Biochemist: The target is phosphopantetheine adenylyltransferase from Fibrobacterota.

Target sequence: MENQSFRGAVFAGSFDPFTLGHLDVVQKASLLFDKVIVLVAENTAKRALFSTEVRVRLIKKSVESFSNVEVDTYSGLTVDYLKQKHFRYLVRGIRSGADLEWERSIAWNNQQLYPECETVFFPSDVQYLAVSSSVVRELLKYGGGIASLIPASIQEMLMKEWSLIKCSD

Starting minibinder: SEERRDEVIREILERLQAASYNRNPGDVLDMLYDLEVNVGVRNEEIREEMEELIREAEELIEERRRRR

Backbone model:
Amino acid sequence: MENQSFRGAVFAGSFDPFTLGHLDVVQKASLLFDKVIVLVAENTAKRALFSTEVRVRLIKKSVESFSNVEVDTYSGLTVDYLKQKHFRYLVRGIRSGADLEWERSIAWNNQQLYPECETVFFPSDVQYLAVSSSVVRELLKYGGGIASLIPASIQEMLMKEWSLIKCSD
Amino acid sequence: SEERRDEVIREILERLQAASYNRNPGDVLDMLYDLEVNVGVRNEEIREEMEELIREAEELIEERRRRR
């Protein structure tokens, strides 16, 4: 029998790469939920800058200090993963009102597929409003500094993996 | 119902397309990938629309790189 007081949450995304904005969401979610799974989407792997394995390693290092945070991968719909884990909660970060409207539509759709699920939104702290994976990817390609956008613990690993990607061209 | 989900997905894509000229194309790609993994697109016409948006965003990224 599922423990109805247990609160499991999933924070799904591409995380290409994981950023300080994502870490902020994980920190907040870890305070509210008994377990948080950071779920790396495999569906988009061939379009991603970093491989699924690299993204998982970067996230694991970023969140290793949280005793209730795990990292997993999944190929399929996030709500199906939620059902398999008997979790009820999806976690999303939002940066603006426009993002909220977008996220509400996605949450409505998810709830049609899994009526028991609930989506919890965390507003971004002001310091992270300009932080995104796409900005990191652009700065990497132009040779810009990324230290202020990603967790300090993964900076060396990320730069090493980026150098391997550049050299394999 | 599946029809209602398709209508919502189509509205989401139309809103994203309308806003795409004001957004970083890398952000647009990430939003489209988020849509794919969270909602799933089974309707073939809608999937083709999503793929076209992906291609357009990828082209904009490449154009910006070439102009530098």

Structural biologist: Every structure and outcome here is computed, and no binding has been measured.

Biochemist: Give a predicted verdict on Asn24Lys with Met31Trp in the binder: tighter, looser, or the same binding?

Structural biologist: Looser, so the starting sequence remains our working design. Its loop residue Asn24 hydrogen-bonds to the target's Glu138, and Met31 in helix 2 rests against the target's Trp102. The variant has no reliable placement, so neither replacement can be singled out.

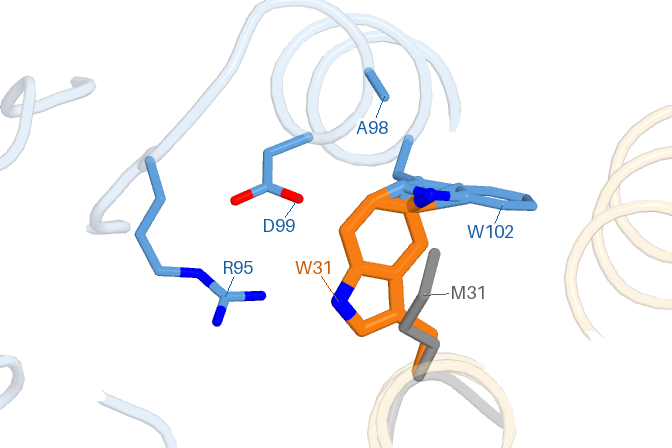
Met31Trp near the target's Arg95, Asp99 and Trp102, with the old side chain gray, the new one orange and target residues blue. In every panel, a dashed line is a polar contact in that particular model; some don't hold up in repeat predictions, and the text doesn't count them.

Biochemist: Are Val8Ala and Asp27Asn predicted to weaken the interaction?

Structural biologist: Yes, they weaken it. Val8 in helix 1 lies against the target's Trp108, and Asp27 in helix 2 hydrogen-bonds to the target's Ser134. Lost bulk or lost charge could matter, but the new pose is too uncertain to say.

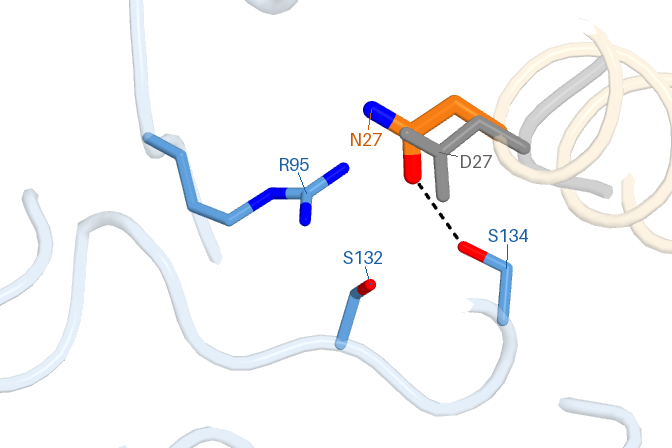
Asp27Asn with the target's Arg95, Ser132 and Ser134.

Biochemist: How does Tyr33Asp with Asn38Asp fare against the working design?

Structural biologist: It is predicted to fare worse, with no dependable pose. In helix 2, Tyr33 leans on the target's Thr44 and Arg47, while Asn38 hydrogen-bonds to its Thr78 and touches its Ile106. Removing the ring, or burying a charge beside isoleucine, may be costly.

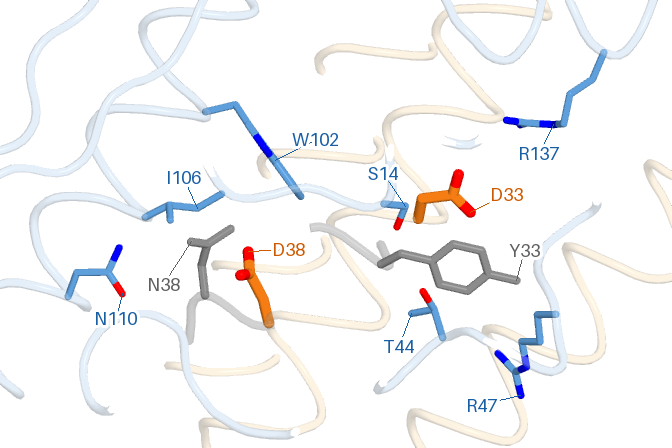
Tyr33Asp and Asn38Asp laid onto the earlier design's pose, with the target's Thr44, Arg47, Ile106 and Asn110.

Biochemist: What is the modelled verdict on Glu62Ala: tighter, looser, or the same?

Structural biologist: The same, so we keep glutamate. Neither side chain at this helix 3 position holds a lasting contact with the target. A salt bridge appears between the binder's Glu36 and the target's Arg47, without evident benefit.

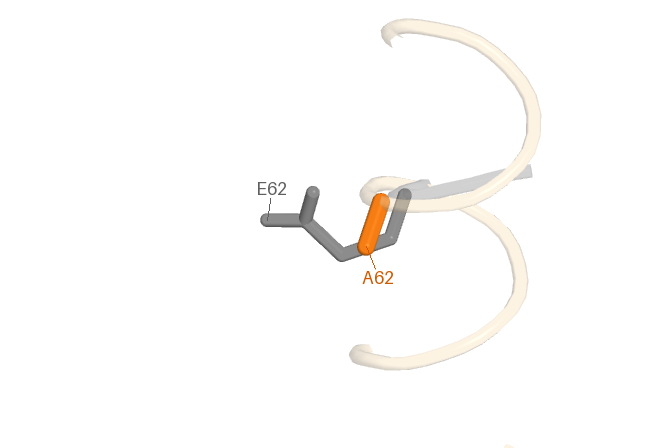
Glu62Ala, with no target residue close enough to draw.

Biochemist: Should we expect Asn24Gln with Arg68Trp to weaken binding?

Structural biologist: No, predicted binding is essentially unaffected, and the pair is set aside. Gln24 only grazes the target's Glu138, where asparagine makes a hydrogen bond. At the binder's tail, tryptophan meets the target's Tyr142 just as arginine does.

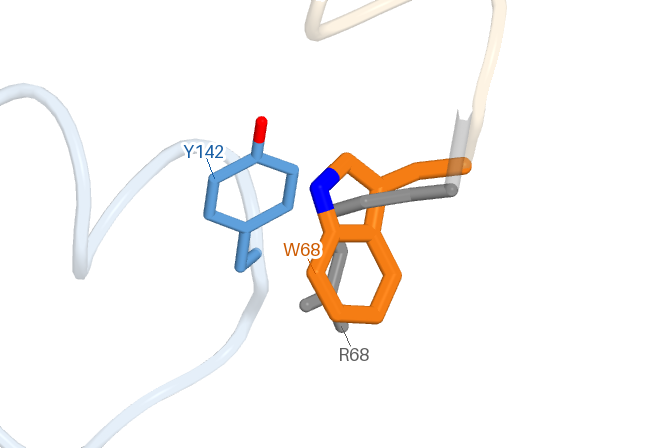
Arg68Trp beside the target's Tyr142.

Biochemist: How does Glu7Arg compare?

Structural biologist: About equally in the prediction, so Glu7 stays. This helix 1 position has no steady partner on the target before or after, which probably explains why reversing its charge matters little.

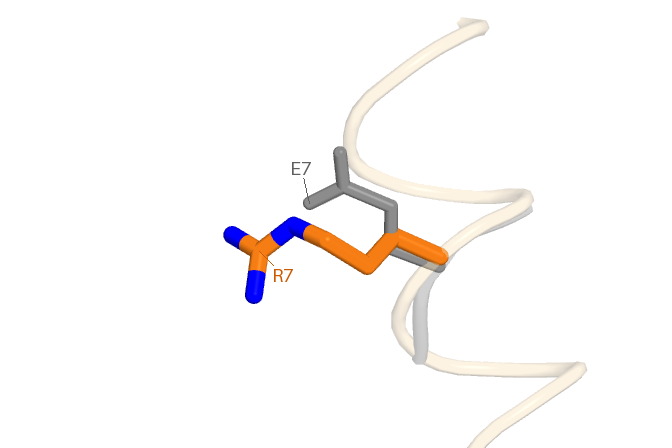
Glu7Arg, with no target residue within drawing range.

Biochemist: Met31Arg with Arg65Trp: is predicted binding tighter, looser, or the same?

Structural biologist: Tighter, and this becomes the working design. Arg31 keeps methionine's contact with the target's Trp102 and adds salt bridges to its Asp99 and Glu103, despite the like charge of its nearby Arg95. A long stem with a positive tip suits an aromatic ring flanked by acids. In helix 3, residue 65 only brushes the target's Tyr142 either way, and the binder's Asn24 and Gly26 lose their hydrogen bonds. Arg31 looks the likelier contributor, but it is not isolated.

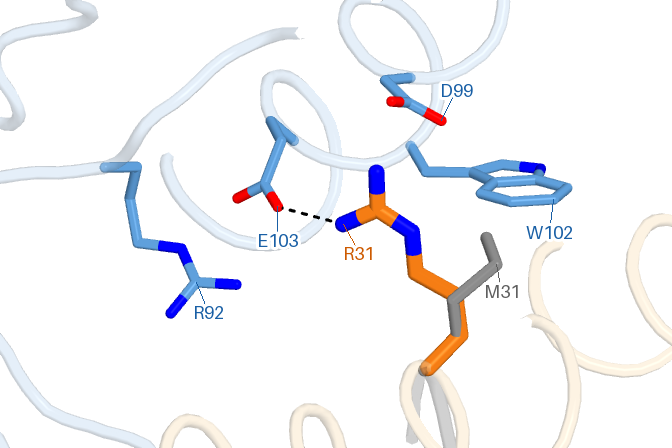
Met31Arg among the target's Arg92, Asp99, Trp102 and Glu103.

Biochemist: Do Leu35Arg and Asn38His weaken the modelled interaction?

Structural biologist: Yes, and we discard them. In helix 2, Leu35 skims the target's Ile106 and Asn38 hydrogen-bonds to its Thr78. A charge or a rigid ring may fit poorly there, though the variant gives no trustworthy pose to check.

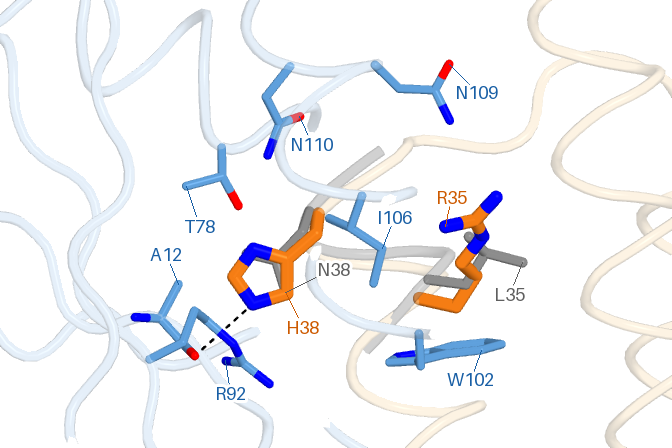
Leu35Arg and Asn38His near the target's Thr78, Trp102 and Ile106.

Biochemist: How does Arg31Asn with Arg68Glu fare?

Structural biologist: Worse, by prediction, so both arginines stay. Asn31 still touches the target's Trp102, but this short, neutral side chain gives up the salt bridges to its Asp99 and Glu103. Glu68 also lets go of the target's Tyr142, so either loss could be responsible.

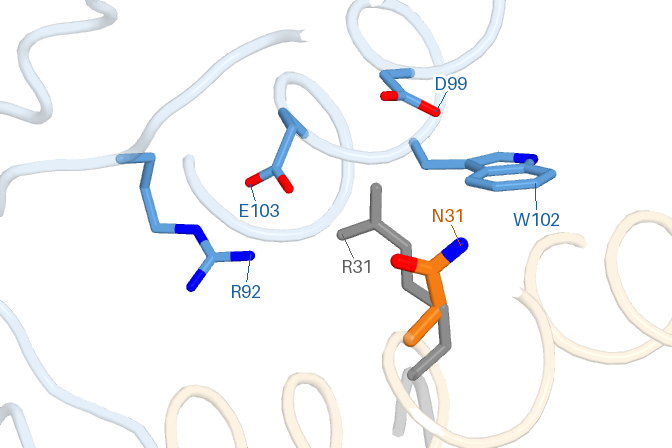
Arg31Asn with the target's Asp99, Trp102 and Glu103.

Biochemist: Your computed verdict on Asn38Phe alone: tighter, looser, or the same?

Structural biologist: Looser, so asparagine stays. The ring reaches the target's Ala12, Thr78, Arg92, Ile106 and Asn110, but the hydrogen bond to Thr78 disappears, and the binder's Val39 loses touch with Ile106. The added packing apparently fails to repay those losses.

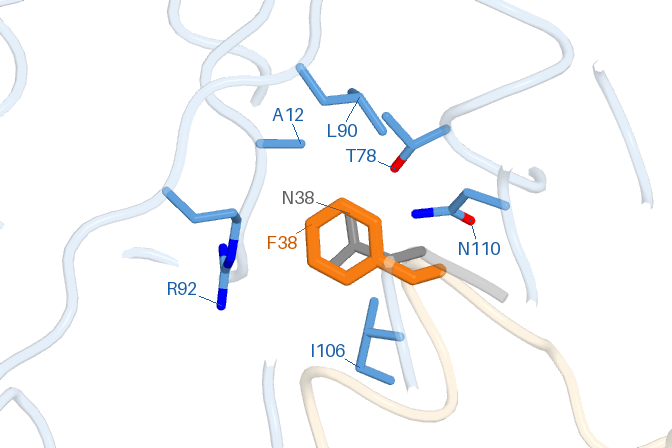
Asn38Phe among the target's Ala12, Thr78, Arg92, Ile106 and Asn110.

Biochemist: Is Ile12Val with Glu36Ala expected to weaken the interaction?

Structural biologist: No, it is essentially unaffected in the model, and neither is adopted. Residue 12 in helix 1 trades the target's Ser105 for its Trp102. Alanine in helix 2 sheds only glutamate's faint contacts with the target's Asn43, Thr44 and Leu77. Gains and losses elsewhere seem to cancel.

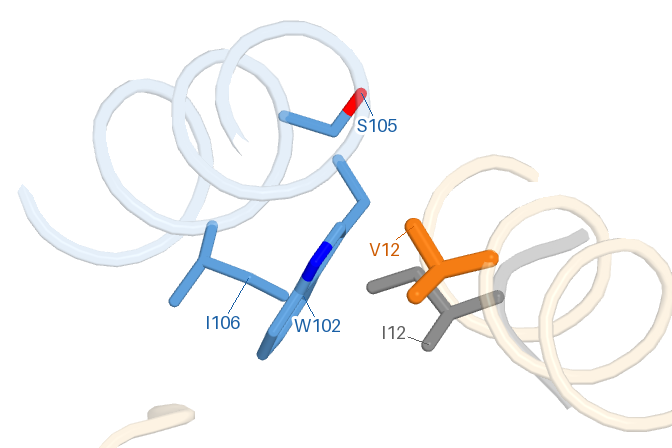
Ile12Val near the target's Trp102, Ser105 and Ile106.

Biochemist: Briefly, how does Gly26Asn fare against the working design?

Structural biologist: It is predicted to fare better, and we carry it forward. Glycine, early in helix 2, hardly reaches the target's Ser134 and Arg137. Asparagine hydrogen-bonds to the target's Ser134 and Glu138, binds Ser134 through the backbone too, and nestles against Val135. An amide can both donate and accept hydrogen bonds, which plausibly suits this polar patch. The gain comes even though the binder's Asp30 loses its salt bridge to the target's Arg137.

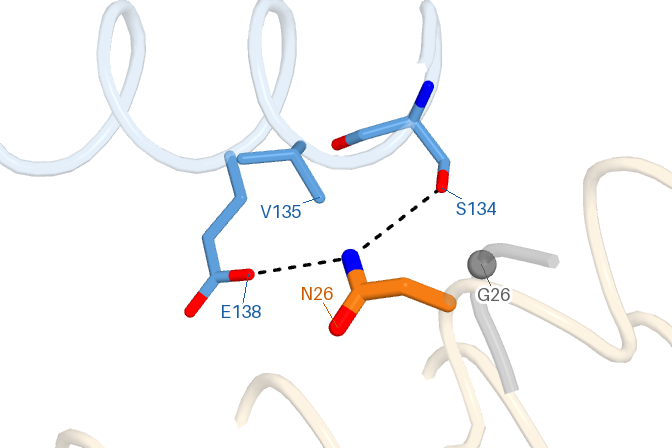
Gly26Asn with the target's Ser134, Val135 and Glu138.

Biochemist: Gly40Val with Trp65Met: tighter, looser, or the same in the prediction?

Structural biologist: Looser, so both are dropped. In the working design, Trp65 now lies against the target's Glu138 and Tyr142 and hydrogen-bonds to Glu138. Methionine keeps the packing but lacks the ring's hydrogen-bond donor. Val40 touches the target's Leu77 and Leu113, where glycine scarcely meets Leu77, yet it may strain the binder's loop. Either could explain the decline.

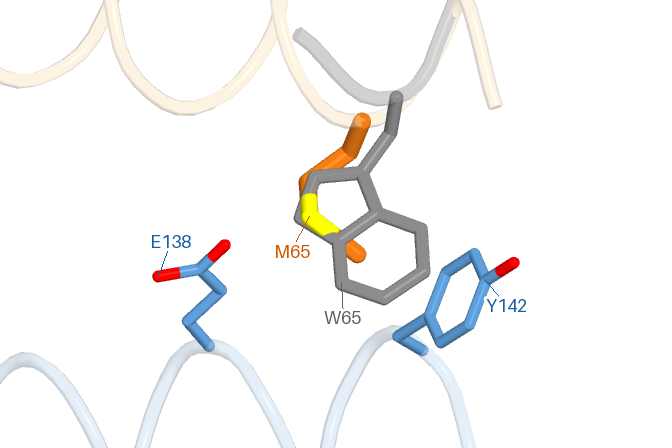
Trp65Met beside the target's Glu138 and Tyr142.

Biochemist: Do Val8Ile and Val39Phe weaken predicted binding?

Structural biologist: No, it tightens, and both join the working design. In helix 2, Phe39 keeps valine's contacts with the target's Ile106 and Asn109 and extends to its Leu77, Asn110 and Leu113. Residue 8 shifts from the target's Ser105 and Trp108 to its Asn109 and Leu113. The larger hydrophobic side chains probably cover this leucine-lined patch more fully, though their shares cannot be separated. The binder's Asn38 also gains a backbone-to-backbone hydrogen bond with the target's Thr78.

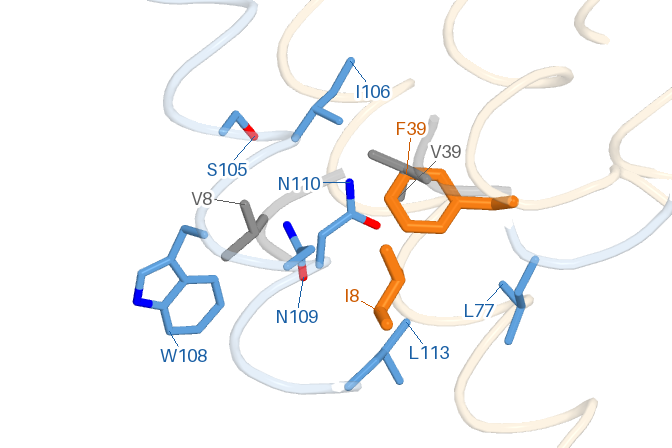
Val8Ile and Val39Phe with the target's Leu77, Ile106, Asn109 and Leu113.

Biochemist: How does the binder fare with Leu29Ser and Arg47Glu?

Structural biologist: Far worse in the prediction, so we keep neither. In helix 2, Leu29 sits against the target's Ser134, whereas serine hydrogen-bonds to its Arg137. Nearby, the binder's Asp30 loses a hydrogen bond to Ser134, and its Tyr33 leaves Arg137. The binder's own residue 47, in helix 3, has no stable target contact in either form. Losing leucine may unsettle this stretch, but the charge reversal could also affect the binder's fold.

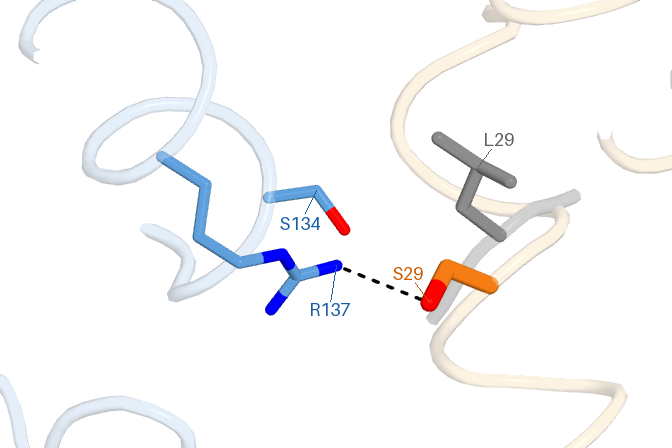
Leu29Ser near the target's Ser134 and Arg137.

Biochemist: What is the modelled verdict on Asn38Phe in this working design?

Structural biologist: About the same binding, so Asn38 remains. Phenylalanine gives up a hydrogen bond to the target's Asn110, keeps touching its Ile106, and adds packing with its Ala12, Thr78, Leu90 and Arg92. This time the backbone bond to Thr78 is there with either residue, which may be why the earlier penalty is absent.

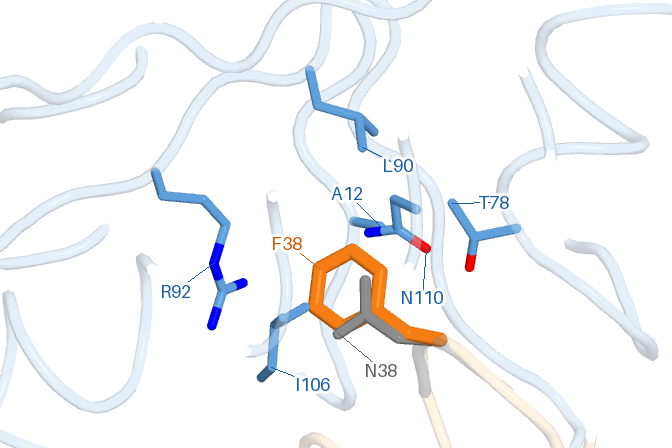
Asn38Phe with the target's Ala12, Thr78, Leu90, Arg92 and Ile106.

Biochemist: Does Arg42Asn weaken the computed interaction?

Structural biologist: No, it is essentially unaffected, and arginine stays. This loop residue only glances off the target's Gly76, and asparagine makes no persistent contact, so there seems little to lose.

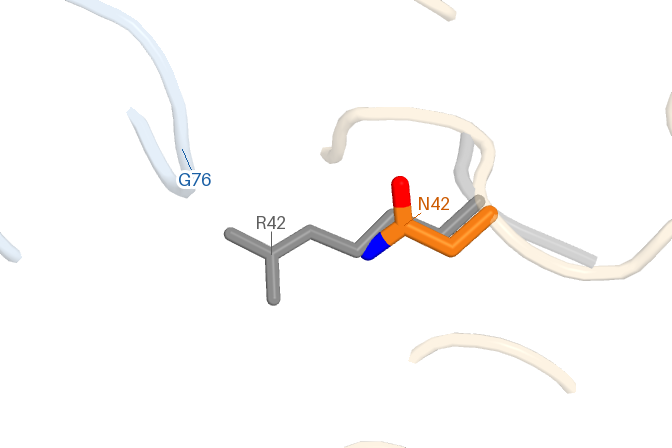
Arg42Asn near the target's Gly76.

Biochemist: How does Ile12Leu compare with the working design?

Structural biologist: It is predicted to fare better, and we adopt it. Both side chains rest on the target's Trp102. The binder's Asp34 gains a hydrogen bond to that tryptophan, while its Phe39 loses contact with the target's Asn110. Leucine generally favors helices and may seat the ring better, but the contacts do not clearly explain the gain.

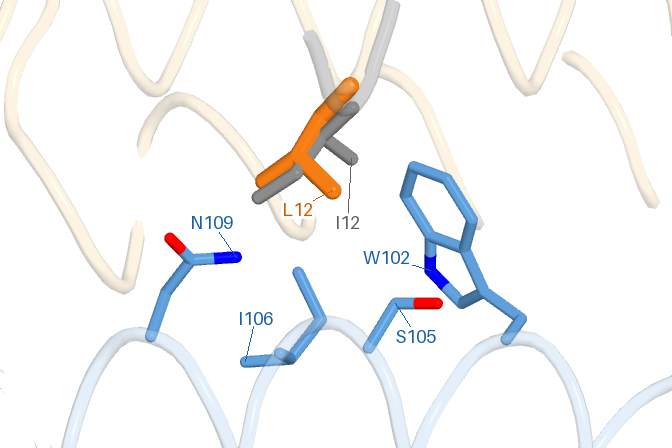
Ile12Leu with the target's Trp102, Ser105, Ile106 and Asn109.

Biochemist: With Leu12 in place, is Asn38Phe predicted to bind tighter, looser, or the same?

Structural biologist: The same, and it is not kept. Again the backbone bond to the target's Thr78 survives, and the hydrogen bond to its Asn110 is exchanged for wider packing. The binder's Phe39 also slips off the target's Ile106, so the trade appears even.

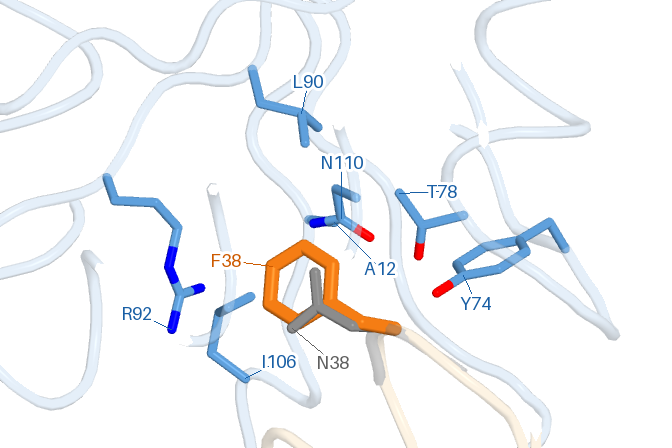
Asn38Phe among the target's Ala12, Tyr74, Thr78, Leu90 and Ile106.

Biochemist: Which design comes out best overall?

Structural biologist: The one carrying Val8Ile, Ile12Leu, Gly26Asn, Met31Arg, Val39Phe and Arg65Trp. It is predicted to bind far better than the starting design, with a confidently modelled interface.

Its sequence is: SEERRDEIIRELLERLQAASYNRNPNDVLDRLYDLEVNFGVRNEEIREEMEELIREAEELIEERWRRR

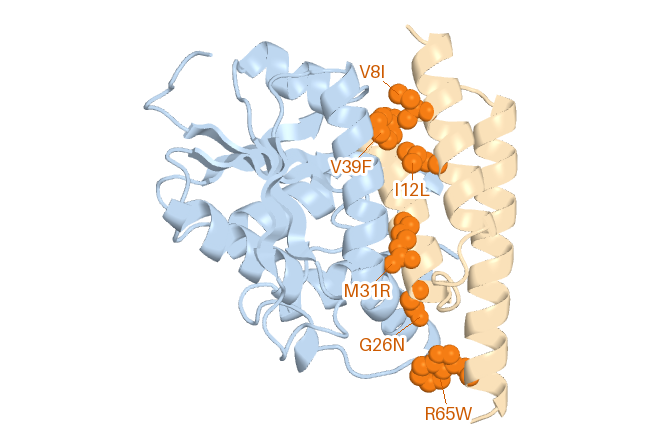
The whole final complex, with the target pale blue, the binder pale orange and side chains that differ from the start as orange spheres.

Biochemist: So what does this target want from a binder?

Structural biologist: The predictions favor an interface centered on binder helix 2. They favor asparagine at 26 for hydrogen bonds to the target's Ser134 and Glu138, and leucine at 12 against its Trp102. Those choices are each supported by a lone replacement. Paired replacements point to arginine at 31 beside the target's Asp99 and Trp102, bulky hydrophobic residues at 8 and 39 against its Asn109 and Leu113, and tryptophan at 65 against its Glu138 and Tyr142. The final model also has the binder's Asp27 and Asp34 pairing with the target's Arg95 and Arg92, and the backbone at binder positions 37 and 38 bonding to the target's Thr78.

The predictions disfavor variants that shorten the binder's Leu29, Arg31 or Tyr33, or put new charges at 35 or 38, although each of those changes comes with a partner. Phenylalanine at 38 adds contacts without any predicted gain, and changes at the peripheral binder positions 7, 42 and 62 make little difference.